The target was the polymerase beta domain protein region protein from the Microgenomates group.

Target sequence: MQTTDAILSTIRAHSSQLQACGVSRIGVFGSASRGDMSPTSDVDVLIDFQEGKKTYKNFISTTHTLEQALQLPVDAVTAGSISPYIKPYIEKDIRYVQI

Starting minibinder: MKRKIKRQIRRILRIREEEYKENGGGDEDDLEKKDKLFEFLDKIKQAVMFSPNYKEDVKKILKEYKKFKISDRIKKLLKKLLKLVQ

All structures and changes in binding were computed, not measured.

## Mutant 1

The binder edits were L to R at position 13 (helix 1) and Q to S at position 46 (helix 2). The leucine had touched target Y56, the glutamine target V77 and S81. Tighter binding was computed, and this mutant became the parent sequence. The pose shifted: the arginine met target F59, the serine only grazed the surface, and binder D27 made backbone hydrogen bonds with target Y56 and K57. That repositioning may explain the gain.

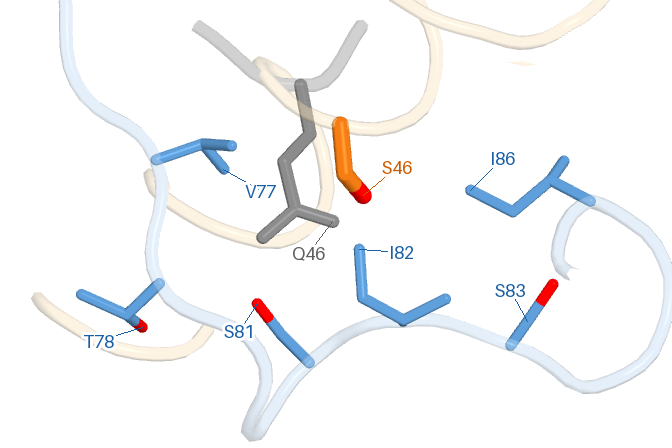
Q to S at position 46 near target V77 and S81, with the old side chain gray, the new orange and target residues blue. Throughout, dashed lines are the polar contacts of just the one model drawn; the text counts only contacts that most of the models share.

## Mutant 2

E to A at position 17 replaced a contact with target Y56 and I60; L to F at position 37 changed a residue without steady target contacts. The predicted effect was a large reduction in binding, so the parent sequence stood, as after any loss. No reliable pose emerged to explain it.

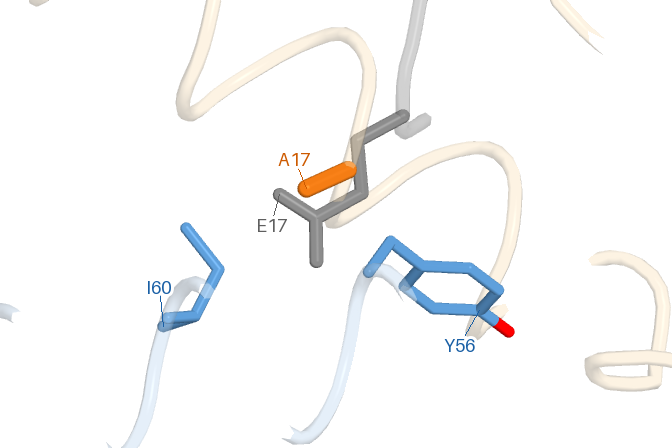
E to A at position 17, beside target Y56 and I60.

## Mutant 3

Helix 2 received D to E at position 35 and K to L at position 45. The aspartate had hydrogen-bonded to target Y56; the lysine had salt-bridged target D75 and touched A76 and V77. Predicted binding was better than that of the parent sequence, and both edits were kept. The glutamate lay against target Y56, the leucine against target D75 and V77. Nonpolar contact may have compensated for the lost polar bonds.

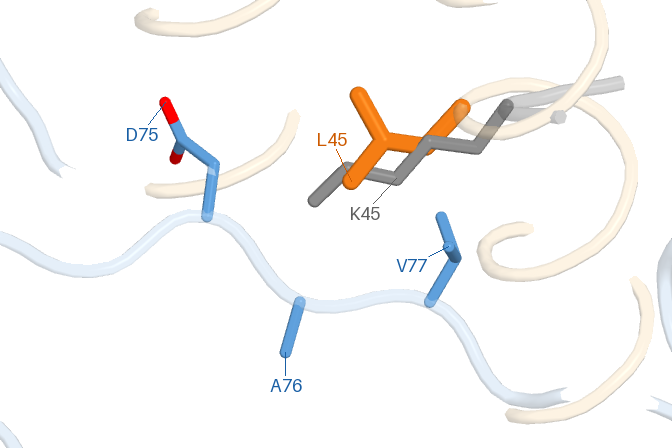
K to L at position 45, beside target D75, A76 and V77.

## Mutant 4

The edits were R to V at position 16, which had grazed target Y56, and L to T at position 45, which had touched target D75 and V77. They produced a predicted gain in binding and were carried forward. The threonine retained target V77, while the valine and binder K34 settled against target Y56. Fuller enclosure of that ring possibly helped.

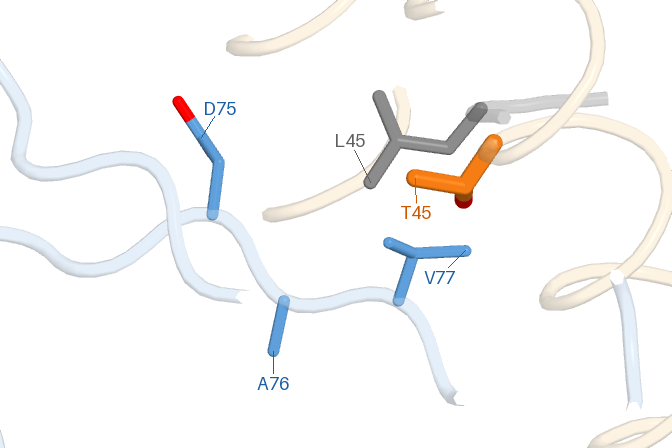
L to T at position 45, beside target D75, A76 and V77.

## Mutant 5

K to G at position 34 came with D to L at position 42. The lysine had touched target Y56; the aspartate had salt-bridged target K54 and hydrogen-bonded to T78 and S81. Modelled binding was sharply down against the parent sequence. The glycine made no steady contact, and the leucine met target F59. A hydrocarbon probably could not replace the polar network.

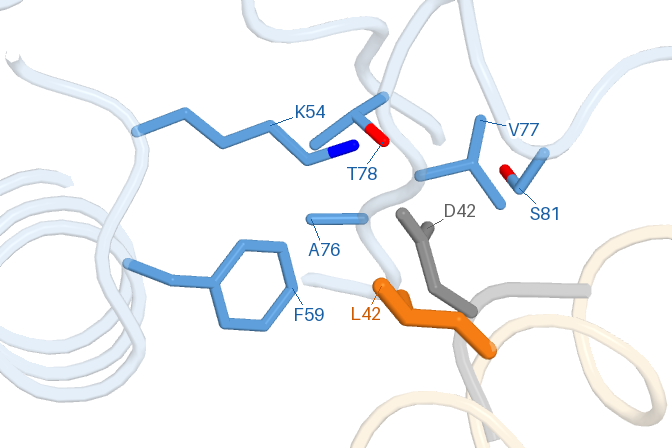
D to L at position 42, among target K54, F59, T78 and S81.

## Mutant 6

R to Y at position 14 (helix 1) and L to F at position 78 (helix 4) changed residues lacking steady target contacts. Much weaker binding was computed. The binder could not be placed reliably, and the contacts offered no explanation.

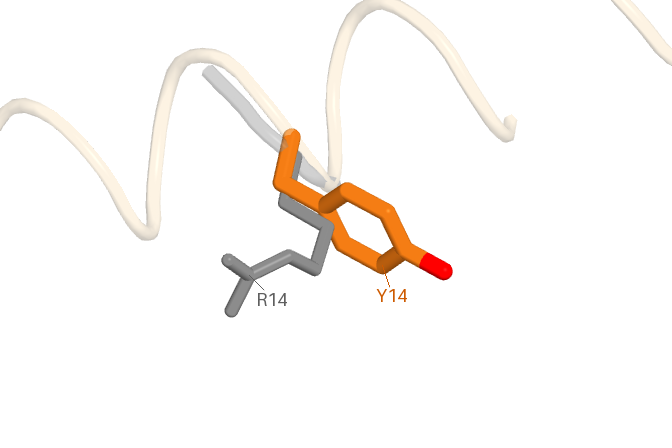
R to Y at position 14, overlaid on the parent pose, with no target residue close enough to draw.

## Mutant 7

D to L at position 42 was paired with M to L at position 49. The aspartate had bonded to target K54, T78 and S81; the methionine had spanned target F29, D44, D75 and V77. The predicted effect was a large reduction in binding. Binder L42 touched target F59 and S81, and binder L49 kept only target F29. Lost hydrogen bonds and shorter reach were plausible causes.

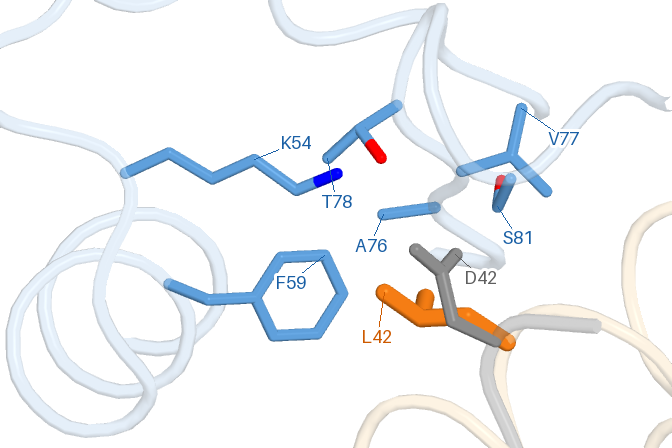
D to L at position 42, near target K54, F59, T78 and S81.

## Mutant 8

Helix 2 received K to N at position 33 and L to Y at position 41, neither previously in steady target contact. Predicted binding was far worse than that of the parent sequence. The tyrosine reached target F59, while binder R13 left it for target E67 and V74, suggesting crowding by the added ring.

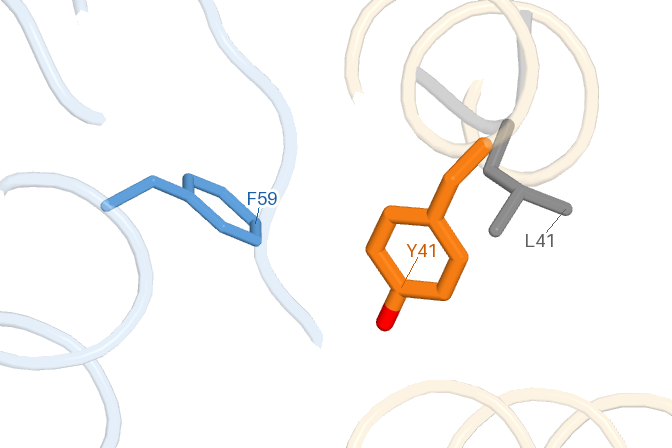
L to Y at position 41, beside target F59.

## Mutant 9

K to G at position 34, which had touched target Y56, joined L to Y at position 41, which had no steady partner. They produced a large predicted loss in binding. The glycine only brushed target Y56, and the tyrosine again replaced binder R13 on target F59. Crowding may have recurred, and glycine may have loosened the helix.

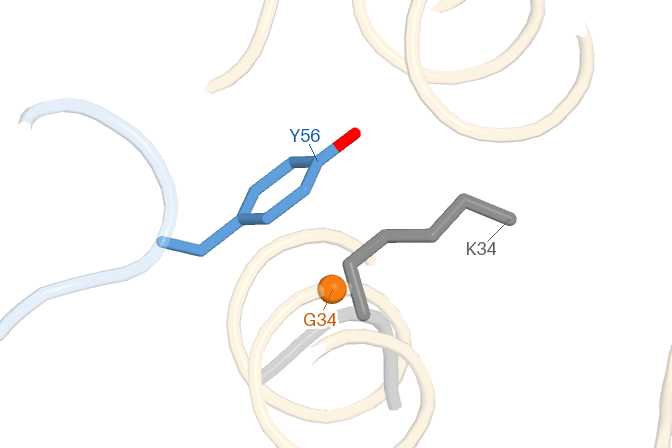
K to G at position 34, beside target Y56.

## Mutant 10

The edits were R to L at position 10 and E to L at position 35. The arginine had salt-bridged target D42 and D75; the glutamate had hydrogen-bonded to the backbone of target Y56. Modelled binding was far below that of the parent sequence. No dependable pose remained, perhaps because leucine could supply neither interaction.

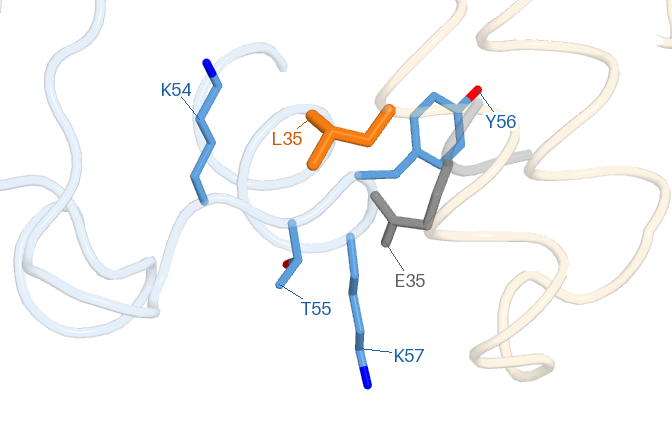
E to L at position 35, near target T55 and Y56.

## Mutant 11

E to V at position 17 accompanied F to L at position 38. The glutamate had contacted target Y56, I60 and H64; the phenylalanine had sat among target K54, T55, Y56, F59 and T78. Much weaker binding was computed. The valine lacked the hydrogen bond to target H64, and the leucine kept only target Y56, probably underfilling the ring's space.

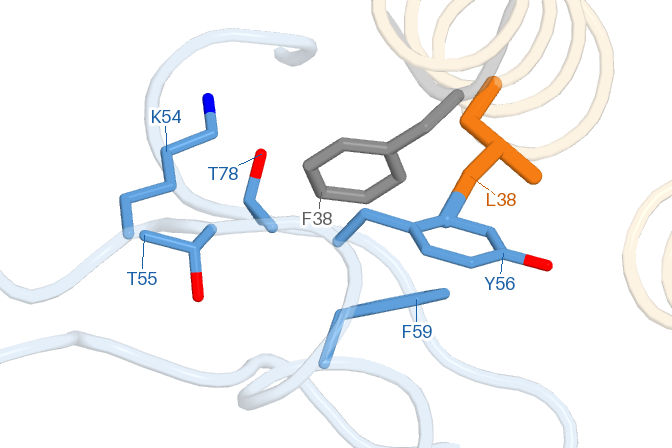
F to L at position 38, among target Y56, F59 and T78.

## Mutant 12

F to M at position 38 replaced the ring beside target Y56 and F59, and S to D at position 46 replaced a hydrogen-bond partner of the target S81 backbone. The predicted effect was a large reduction in binding. The pose was uncertain; losing the ring or adding charge near the backbone could have been responsible.

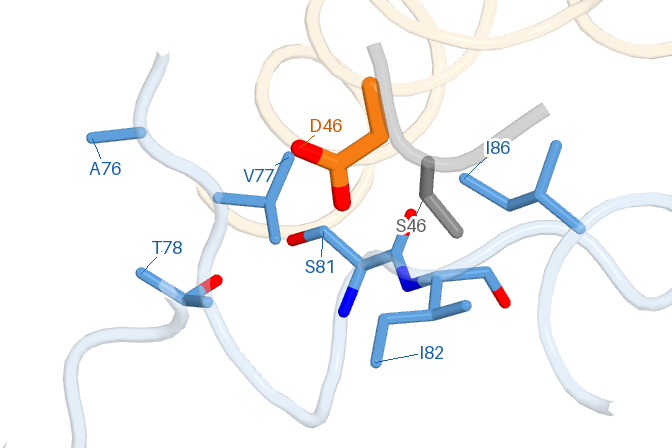
S to D at position 46, near target V77, S81 and I82.

## Mutant 13

The edits were R to K at position 10, which had engaged target D42, P73 and D75, and F to M at position 50, which had covered target F29, V77, I82, I86 and I90. Predicted binding was far worse than that of the parent sequence. The lysine kept only target D75, and the methionine lost target V77. Arginine's broad charged group probably bridged two acids better, and the ring may have filled the nonpolar patch more fully.

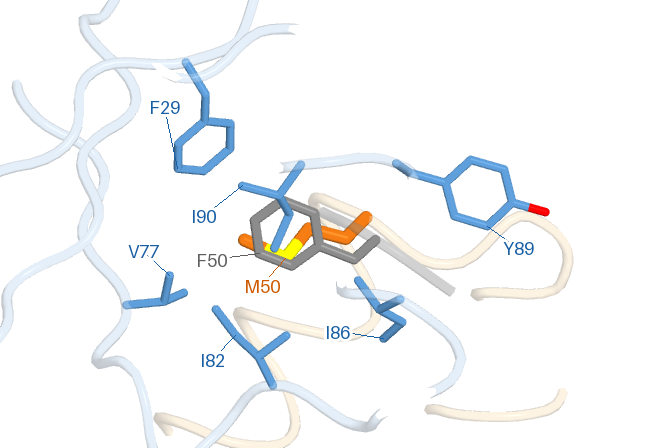
F to M at position 50, among target F29, V77, I86 and I90.

## Mutant 14

E to D at position 17 shortened the partner of target Y56, I60 and H64; F to L at position 50 shrank the residue on the target F29 patch. They produced a large predicted loss in binding. The aspartate touched only target Y56, and the leucine missed target V77. Both seemed too short despite their similar chemistry.

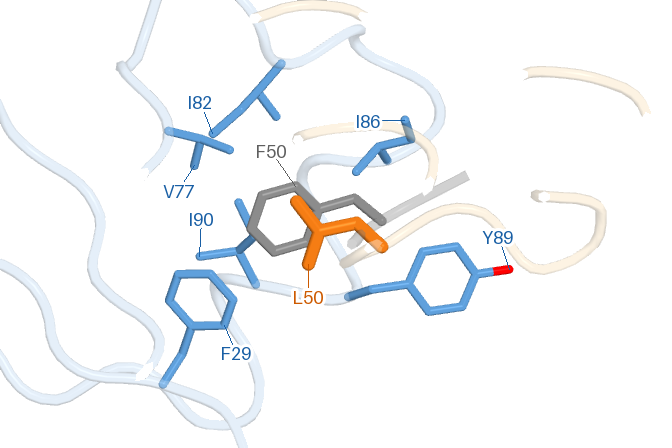
F to L at position 50, among target F29, V77, I82 and I86.

## Mutant 15

Y to F at position 20 and P to W at loop position 52 changed residues resting on target Y56 and Y89, respectively. Modelled binding was sharply down against the parent sequence. No trustworthy pose showed whether the missing hydroxyl or the bulkier loop mattered.

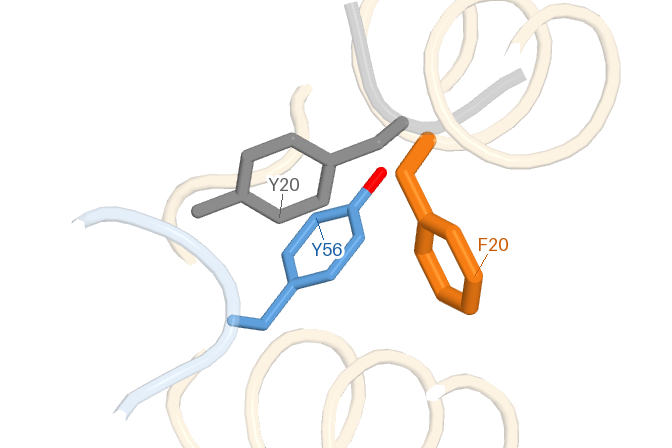
Y to F at position 20, overlaid on the parent pose beside target Y56.

## Mutant 16

E to A at position 17 removed the carboxylate bonded to target H64, and F to M at position 38 removed the ring beside target Y56. Much weaker binding was computed. The alanine retained only target I60; the methionine touched target Y56, F59 and I60 but lost K54, T55 and T78. Binder D42 also lost its salt bridge to target K54, suggesting the disturbance spread.

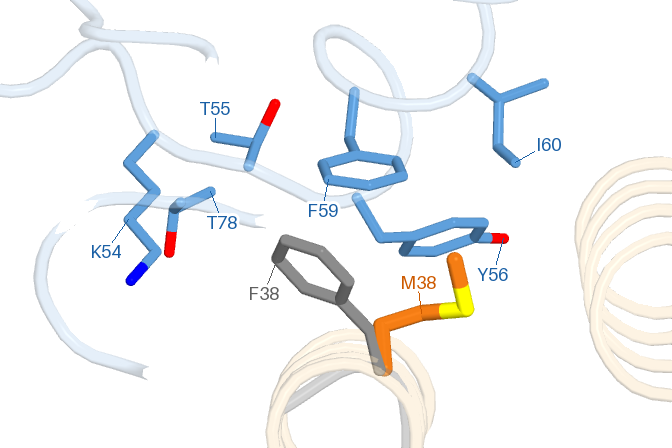
F to M at position 38, among target K54, Y56, F59 and I60.

## Mutant 17

The edits were R to E at position 13, which had leaned on target F59, and A to P at position 47, which had grazed target I86. The predicted effect was a large reduction in binding. The pose was unresolved; proline may have distorted helix 2, although the charge reversal could also have contributed.

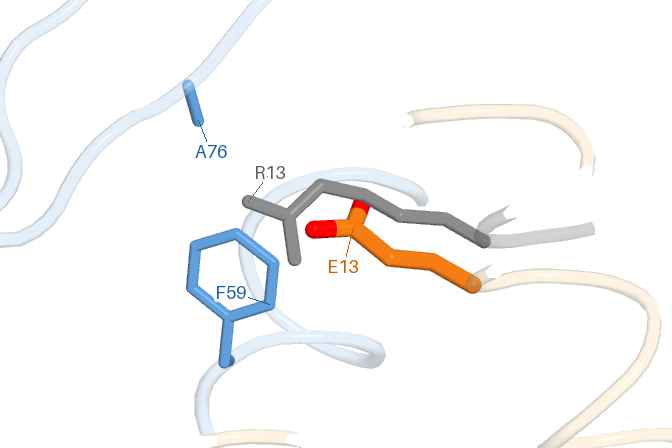
R to E at position 13, near target F59 and A76.

## Mutant 18

I to A at position 15 (helix 1) and V to I at position 58 (helix 3) changed residues without steady target contacts. Predicted binding was worse than that of the parent sequence. Neither new residue engaged the target, leaving the decline unexplained.

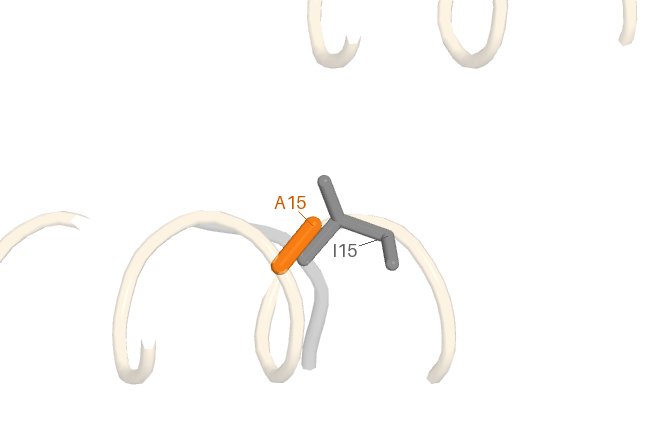
I to A at position 15, with no target residue close enough to draw.

## Overall best design

Mutant 4, carrying R13, V16, E35, T45 and S46, was predicted to bind far better than the start, with a confidently modelled interface. Edits came in pairs, so none earned individual credit.

Final sequence: MKRKIKRQIRRIRRIVEEEYKENGGGDEDDLEKKEKLFEFLDKITSAVMFSPNYKEDVKKILKEYKKFKISDRIKKLLKKLLKLVQ

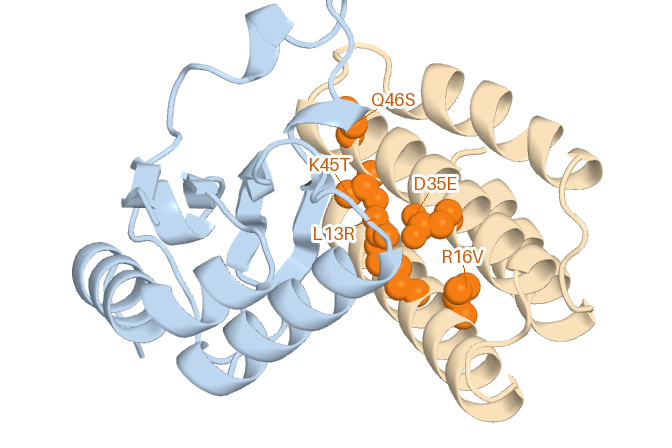
The final complex, with the target pale blue, the binder pale orange and side chains differing from the start as orange spheres.

The predictions favored two helices combining nonpolar cover with polar anchors. Binder V16, Y20, K34 and E35 surrounded target Y56. Aromatic rings were preferred at position 38, against target Y56 and F59, and at position 50, on the target F29 patch beside the long, flexible binder M49. Small hydroxyl-bearing residues suited positions 45 and 46. The favored anchors were arginine at 10 for target D42 and D75, glutamate at 17 for target H64, and aspartate at 42 for target K54, T78 and S81. The predictions disfavored mutants that shortened these anchors or made them nonpolar, replaced either ring, added bulk at 41, or put glycine or proline into helix 2.